Target, the HTH LytTR-type domain-containing protein from Sphingobacterium: MNTILISHLFVEEGKRLRRIAVQDIRYLKAAGDYTVIYLDKGEFVSSSGIGSIERKLDPSRFMRVHRSFIVNLEHIDACHRDIGRLYLIMKNGQQIGVGKRYMHQIKSLIL

Starting antibody Fv, numbered sequentially along each chain: VH: QVQLVQSGAEVKKPGASVKVSCKAFGYTLTSGSIHWVRQAPGQGLEWVGWIYPRSNITNYAQKFQGRVTMTRDTSISTAYMELSRLRSDDTAVYYCARADYNLDALDIWGQGTMVTVSS VL: DIQMTQSPSSVSASVGDRVTIACRASESIGNFLNWYQQRPGKAPQLLIYATSRLHSGVPSRFSGSGSGTDFTLTINSLQPEDFATYYCQQNLDGRLTFGGGTKLEIK

A model of the two together, with the target as the first chain:
């Protein structure tokens, strides 16, 4: 049984590693070869690509929903379902369309 | 008052380089990213790239990769864009603009810098 | 890169008219769509972000709508100061692209 919970991550910021709380992360967004980590107060940029970061994140807390997005499930406010389309409404009001290749993951959360 | 103030107009010959400055007032330069956008005379807006001043991370549009360098000096709250191997179709007004994380948009723009490339 | 197509490229309208400008993305961008206003000889200014949210100080006659690939900017009661060029811009993947612009001319 694994009881270790990762509550903080490190992001490279120049010569230093900045510690950020996982609970503060709203979502992560691709920016070319980089990934922008959006928090309630500000942003950080990782030199790692979004696919590399996805493999490091706790899948019970984070979900890749689009080629450009990983969301923190705790920061989803609502999910809008339409025929052939799925949108996540984040707590800050941002809307993220779920990519076709990622639909099955989100649908498994719908009761 | 938050503003971005850019360096003055430049006239260059083909093959030269130009370096445009963008000084931030009324906010901390490292609190967000700076985008560079250009506009040729009578044309639309074209994204050149961005810099994240806090850790000096840059991302350039593919069209400019290898010719553009974005830097900053946080001690004087200034971002820079340098474009090398200039050609006549680089003639444009070059804007710097601040990206706001809460808006995911370019909320503050510099006044623009005209760069003219002519033989 | 995600291409943004604006239509029309120009429009003439009278003060008081309702004007609608369309913007289409080459792939779904969710609501990561911004609108900018550029008056002649001036830098662009942010008008609308996240498709429909008015930036501070923008009059309520401006509104934005749409999602996915199809977006609109609407000016409900055109004023003389609205003479400008309007640009849509996507920010889905951090590699910004702009529409070609729509020049609004007041009759």
């Amino acid at each position: 049984m694994n009881t270790i919970l990762i509550s903080h991550l490190f992001v490279e910021e120049g010569k230093r590693l900045r510690r950020i709380a996982v609970q503060d992360i709203r979502y992560l967004k691709a920016a070319g070869d980089y990934t922008v980590i959006y928090l309630d107060k500000g942003e950080f940029v990782s030199s790692s690509g979004i696919g590399s970061i996805e493999r490091k994140l706790d899948p019970s807390r984070f979900m890749r929903v689009h080629r450009s997005f990983i969301v923190n499930l705790e920061h989803i406010d609502a999910c809008h379902r339409d025929i052939g389309r799925l949108y996540l409404i984040m707590k800050n009001g941002q809307q993220i369309g779920v990519g076709k290749r990622y639909m099955h993951q989100i649908k498994s959360l719908i009761l | 008052q938050v503003q971005l103030v850019q360096s003055g107009a430049e006239v260059k010959k083909p093959g030269a380089s130009v370096k445009v400055s963008c000084k931030a007032f009324g906010y901390t330069l490292t609190s967000g990213s700076i985008h560079w956008v250009r506009q040729a005379p009578g044309q639309g807006l074209e994204w050149v790239g961005w810099i994240y001043p806090r850790s000096n991370i840059t991302n350039y549009a593919q069209k400019f990769q290898g010719r553009v360098t974005m830097t900053r000096d946080t001690s004087i709250s200034t971002a820079y864009m340098e474009l090398s191997r200039l050609r006549s179709d680089d003639t444009a007004v070059y804007y710097c603009a601040r990206a706001d994380y809460n808006l995911d948009a370019l909320d503050i723009w510099g006044q623009g810098t005209m760069v003219t490339v002519s033989s | 890169d995600i291409q943004m197509t604006q239509s029309p490229s120009s429009v003439s309208a009278s003060v008081g008219d309702r004007v609608t400008i369309a913007c289409r993305a080459s792939e779904s961008i969710g609501n990561f769509l911004n609108w900018y206003q550029q008056r002649p000889g001036k830098a662009p200014q942010l008008l609308i972000y996240a498709t429909s949210r008015l930036h501070s100080g923008v009059p309520s006659r401006f509104s934005g709508s749409g999602s996915g690939t199809d977006f609109t900017l609407t000016i409900n009661s055109l004023q003389p100061e609205d003479f400008a060029t309007y640009y849509c811009q996507q920010n889905l993947d951090g590699r910004l692209t702009f529409g070609g612009g729509t020049k609004l001319e007041i009759k």

All structures and binding outcomes here come from computation, not experiment.

## Step 1: VL 92 and 93

In CDR-L3, VL Leu92 rests against target His66 and Phe69, while VL Asp93 forms a backbone hydrogen bond with target Gly32 and a salt bridge with Arg67. What follows from swapping Leu92 to Tyr and Asp93 to Ser?

Result: Predicted binding is essentially unchanged, so the starting design remains the parent, the best design so far. Tyr92 keeps the packing and adds a hydrogen bond to the target Gly97 backbone, but Ser93 loses both aspartate interactions. Gain and loss may cancel.

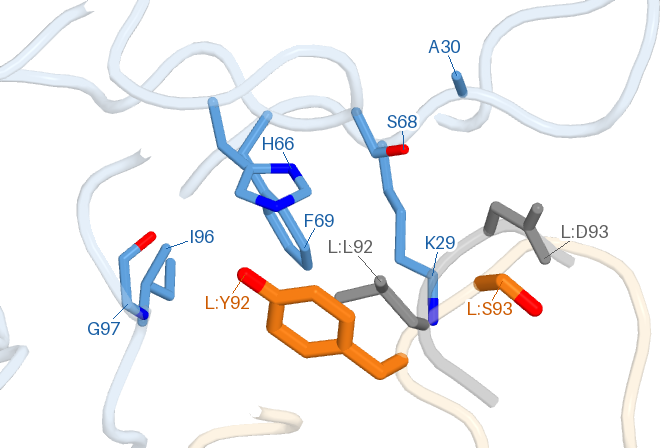
VL Leu92 to Tyr and Asp93 to Ser (old side chains gray, new orange) near target Lys29, His66, Phe69 and Gly97 (blue). Dashes in these pictures mark polar contacts in a single prediction; a bond that most other predictions lack is treated as absent in the text.

## Step 2: VH 99

VH Ala99 in CDR-H3 has no lasting contact with the target. How does Ala99 to Arg fare?

Result: Predicted binding is improved, and this variant becomes the parent. Arg99 forms a salt bridge with target Glu43. Its length and positive charge probably let it use an acidic partner beyond alanine's reach.

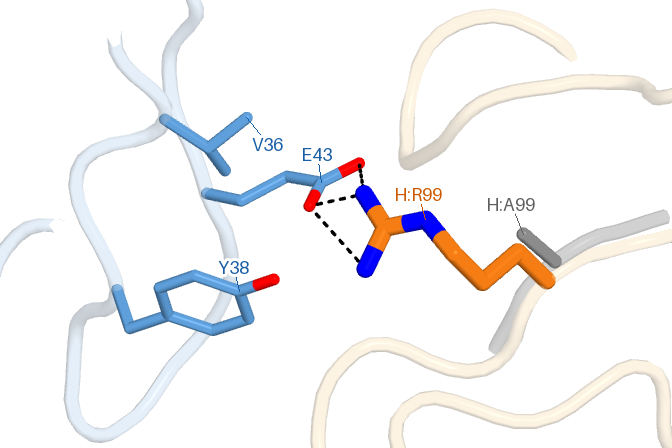
VH Ala99 to Arg, with target Val36, Tyr38 and Glu43.

## Step 3: VH 55 and VL 50

VH Ser55 in CDR-H2 lies against target Glu13, and VL Ala50 in CDR-L2 grazes target Gln94. What do Ser55 to Gln and Ala50 to Gly do together?

Result: The pair is computed to be favorable, and both swaps carry forward. Gln55 hydrogen-bonds to the backbone of target Glu12 and Val45 and packs against Val45, while Gly50 makes no stable contact. The new hydrogen bonds are a plausible cause, but neither swap is tested alone.

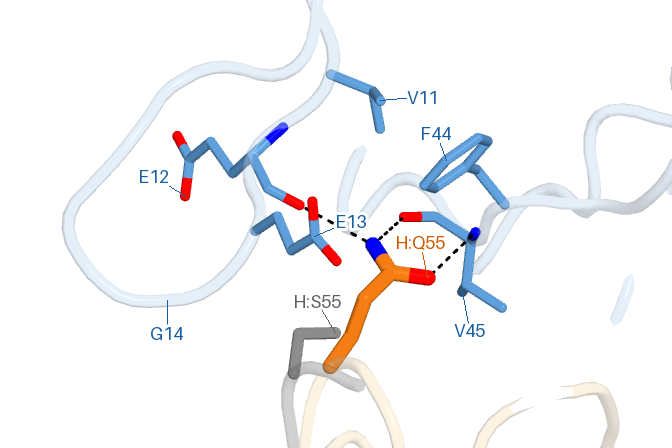
VH Ser55 to Gln, with target Glu12, Glu13, Phe44 and Val45.

## Step 4: VH 55 and VL 32

VH Gln55 holds those two backbone bonds, and VL Phe32 in CDR-L1 sits among target Lys29, Phe69, Gln94 and Ile96. What is the effect of Gln55 to Glu with Phe32 to Gln?

Result: The predicted effect is negative, and the parent stays. Glu55 trades the backbone bonds for salt bridges with target Arg16 and Arg18, and brings its negative charge close to target Glu13. Gln32 hydrogen-bonds to target Lys29 and still touches Phe69. Repulsion and the missing amide donor at VH 55 may be responsible, though this step cannot separate the swaps.

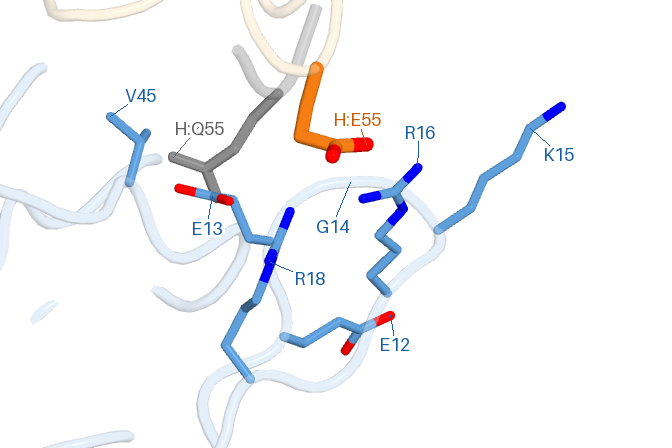
VH Gln55 to Glu, with target Glu13, Arg16, Arg18 and Val45.

## Step 5: VL 30

VL Gly30 in CDR-L1 makes no consistent target contact. Does Gly30 to Leu change the prediction?

Result: The predicted effect is about neutral, and the swap is not kept. Leu30 settles against target His66, Phe69 and Gly97, while neighboring VL Phe32 loses its packing with target Gln94. One may offset the other.

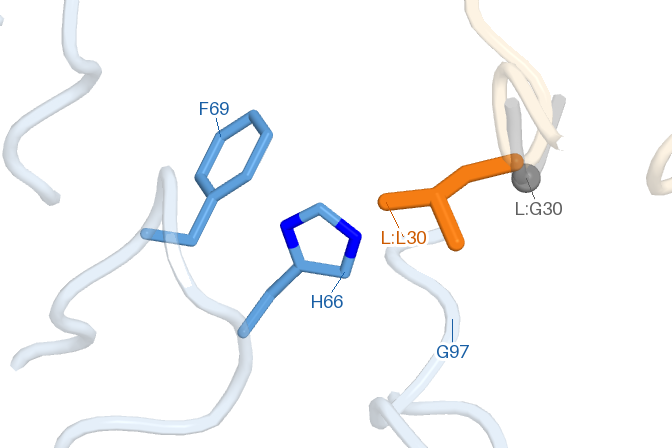
VL Gly30 to Leu, with target His66, Phe69 and Gly97.

## Step 6: VH 102 and VL 50

VH Asn102 in CDR-H3 hydrogen-bonds to target Arg26, whereas VL Gly50 has no regular partner. What happens with Asn102 to Leu and the reversal of Gly50 to Ala?

Result: The variant is inferior by the score and is set aside. Leu102 only brushes Arg26, and Ala50 gains no stable contact. Leucine's side chain cannot hydrogen-bond, which may explain the decline, although the restored alanine could also contribute.

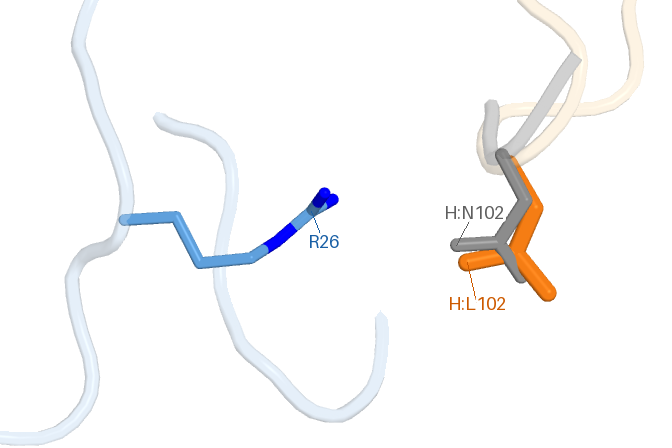
VH Asn102 to Leu, with target Arg26.

## Step 7: VH 58 and VL 32

VH Thr58 in CDR-H2 lightly touches target Tyr34, and VL Phe32 still contacts target Lys29, Phe69, Gln94 and Ile96. How do Thr58 to Ala and Phe32 to Gln compare with the parent?

Result: Predicted binding is improved, and both swaps enter the parent. Ala58 remains at the margin, while Gln32 again hydrogen-bonds to Lys29 and touches Phe69. A polar partner may suit that lysine better than a ring does, though Ala58 could share the credit. This also suggests that VH Glu55 is the liability in step 4.

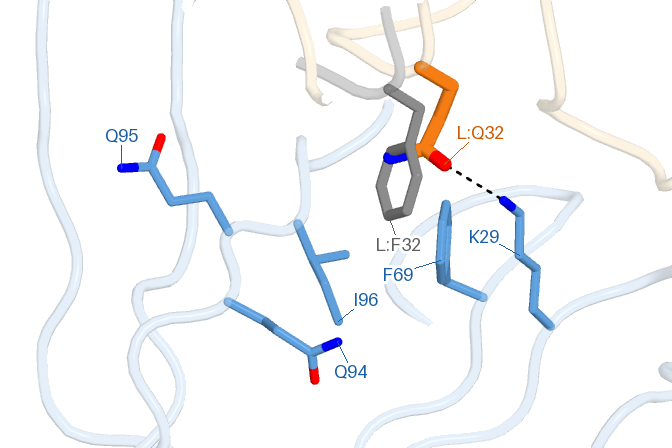
VL Phe32 to Gln, with target Lys29, Phe69, Gln94 and Ile96.

## Step 8: VH 52

VH Tyr52 in CDR-H2 lies across target Glu43 and Val45. What does Tyr52 to Asp do?

Result: Predicted binding is greatly reduced, so tyrosine stays. Asp52 touches Val45 but no longer Glu43. The swap probably costs twice, by removing a broad packing surface and by adding negative charge near an acidic residue.

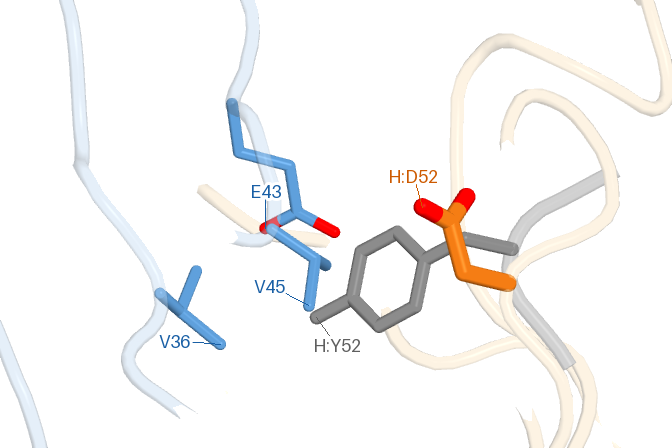
VH Tyr52 to Asp, with target Val36, Glu43 and Val45.

## Step 9: VH 52 and VL 94

VH Tyr52 covers the same two residues, and VL Gly94 in CDR-L3 skims target Ala30, Ala31 and Gly32. What about Tyr52 to Ala with Gly94 to Ala?

Result: The pair is computed to be unfavorable and is dropped. Ala52 scarcely reaches target Val45, while Ala94 gains a backbone hydrogen bond with target Ala30 and packing against Ala31. Losing the ring likely outweighs these gains, in keeping with step 8.

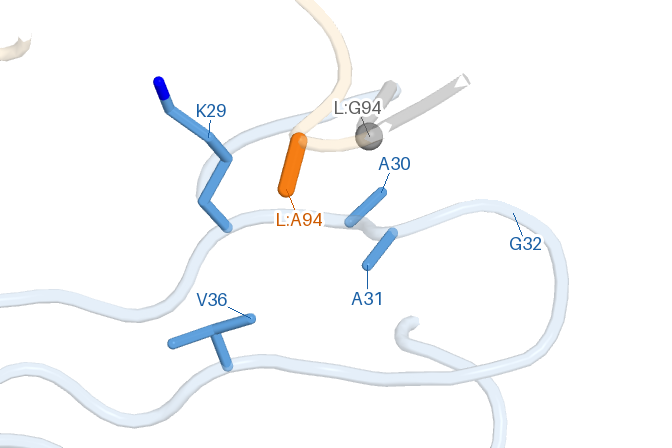
VL Gly94 to Ala, with target Ala30, Ala31 and Gly32.

## Step 10: VH 104

VH Asp104 in CDR-H3 makes a salt bridge with target Lys29 and a hydrogen bond to target Tyr38. How does Asp104 to Tyr rank?

Result: By the score it is inferior, and the parent stands. Tyr104 hydrogen-bonds to target Arg26 and Asn92 and lies against Tyr27, Tyr38 and Gln94, but the salt bridge is gone. Pairing with the lysine's charge appears to matter more than broader contact.

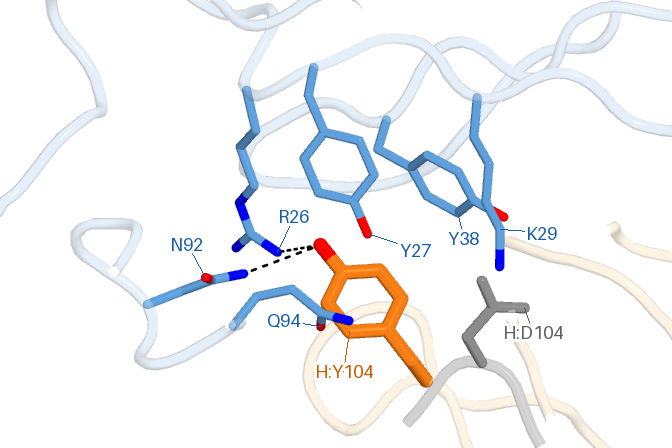
VH Asp104 to Tyr, with target Arg26, Tyr27, Lys29, Tyr38, Asn92 and Gln94.

## Step 11: VH 104 and VL 93

VH Asp104 still engages target Lys29 and Tyr38, and VL Asp93 shares a backbone hydrogen bond with target Gly32. What comes of Asp104 to Lys with Asp93 to Ser?

Result: The predicted effect is strongly negative, and neither swap is kept. The complex cannot be modelled reliably, so there are no contacts to interpret. Repulsion between VH Lys104 and target Lys29 is a reasonable guess, since Ser93 belongs to a neutral pair in step 1.

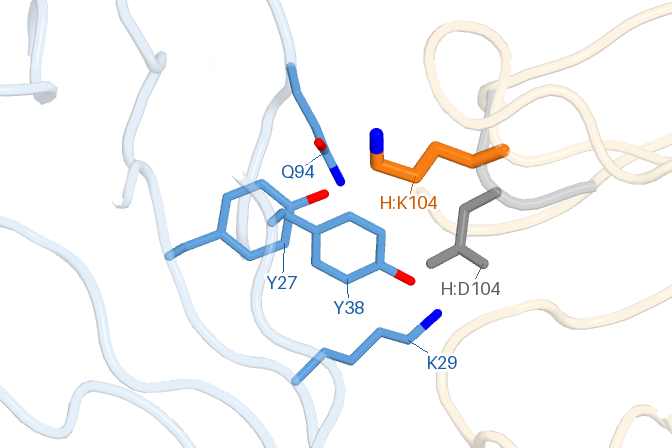
VH Asp104 to Lys, with target Tyr27, Lys29, Tyr38 and Gln94.

## Step 12: VH 101

VH Tyr101 in CDR-H3 leans on target Tyr38, Gly42 and Glu43 and hydrogen-bonds to the Gly42 backbone. What is predicted for Tyr101 to Val?

Result: Predicted binding is reduced, and the parent keeps tyrosine. Val101 still touches Tyr38 and Glu43 but loses both interactions with Gly42. Valine seems too short for that loop, and it has no hydroxyl to offer.

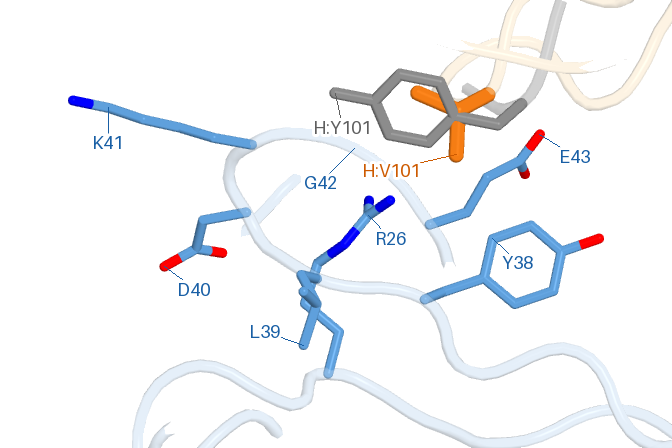
VH Tyr101 to Val, with target Tyr38, Gly42 and Glu43.

## Step 13: VH 55 and VL 32

VH Gln55 bonds to the backbone of target Glu12 and Val45 and packs against Phe44 and Val45. VL Gln32 engages target Lys29 and Phe69. How do Gln55 to Tyr and Gln32 to Ala fare?

Result: Together they are computed to be unfavorable, so both glutamines stay. Tyr55 retains the Val45 bond but exchanges the one to target Glu12 for one to Glu13, and Ala32 has no lasting contact. Either loss could explain the outcome.

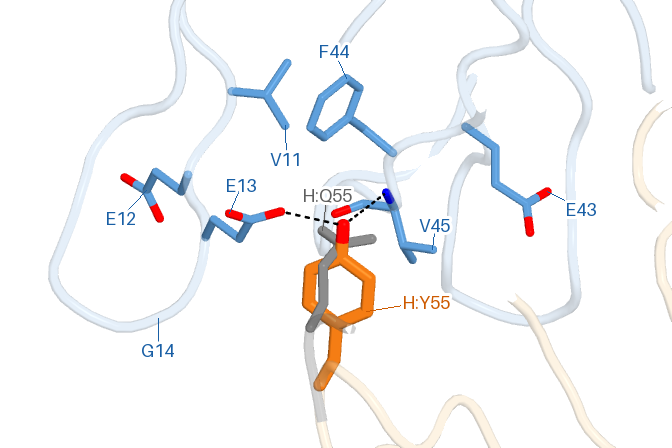
VH Gln55 to Tyr, with target Glu12, Glu13, Phe44 and Val45.

## Step 14: VL 30

VL Gly30 still lacks a steady partner, but since step 5 the parent has acquired VH Ala58 and VL Gln32. What does Gly30 to Leu do here?

Result: The predicted effect is positive, and Leu30 joins the parent. It again meets target His66, Phe69 and Gly97, and VL Asn31 gains packing against target Tyr87. Leucine's partners are the same as in step 5, so the difference presumably lies in its surroundings, perhaps an easier fit beside Gln32 than beside the bulkier Phe32.

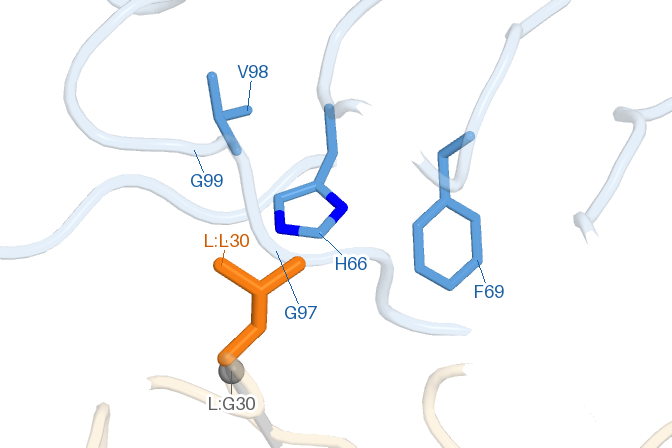
VL Gly30 to Leu, with target His66, Phe69, Gly97 and Val98.

## Step 15: VL 53

VL Arg53 in CDR-L2 hydrogen-bonds to the backbone of target Gly93. What follows from Arg53 to Gln?

Result: Predicted binding is about unchanged, and the parent is retained. Gln53 loses the bond and just grazes target Gln95, suggesting that this bond contributes little.

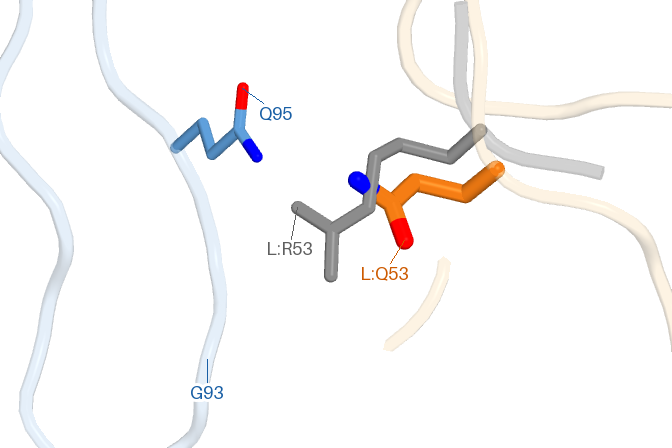
VL Arg53 to Gln, with target Gly93 and Gln95.

## What the predictions favor

The best design overall comes from step 14: VH: QVQLVQSGAEVKKPGASVKVSCKAFGYTLTSGSIHWVRQAPGQGLEWVGWIYPRQNIANYAQKFQGRVTMTRDTSISTAYMELSRLRSDDTAVYYCARRDYNLDALDIWGQGTMVTVSS VL: DIQMTQSPSSVSASVGDRVTIACRASESILNQLNWYQQRPGKAPQLLIYGTSRLHSGVPSRFSGSGSGTDFTLTINSLQPEDFATYYCQQNLDGRLTFGGGTKLEIK

It carries VH Ser55 to Gln, Thr58 to Ala and Ala99 to Arg, plus VL Gly30 to Leu, Phe32 to Gln and Ala50 to Gly. It is far superior to the start by the score, and its interface is modelled with moderate confidence.

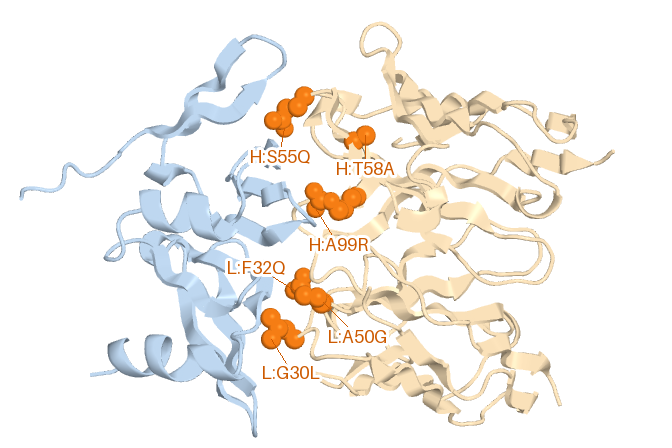
The final complex, with the target pale blue, the binder pale orange and side chains that differ from the start as orange spheres.

The predictions favor complementary charges in CDR-H3: arginine at VH 99 for target Glu43 and aspartate at VH 104 for target Lys29. They also favor tyrosines at VH 52 and 101, covering target Tyr38, Gly42, Glu43 and Val45. A hydrophobic leucine at VL 30 suits target His66 and Phe69, though its benefit appears only with VL Gln32 and VH Ala58 present.

With less certainty, because the evidence comes from paired swaps, neutral amides are preferred at VH 55 for the target backbone, VH 102 for target Arg26 and VL 32 for target Lys29. The predictions argue against acidic residues at VH 52 or 55, shrinking either tyrosine, and giving up the negative charge at VH 104, even for a side chain that touches more of the target.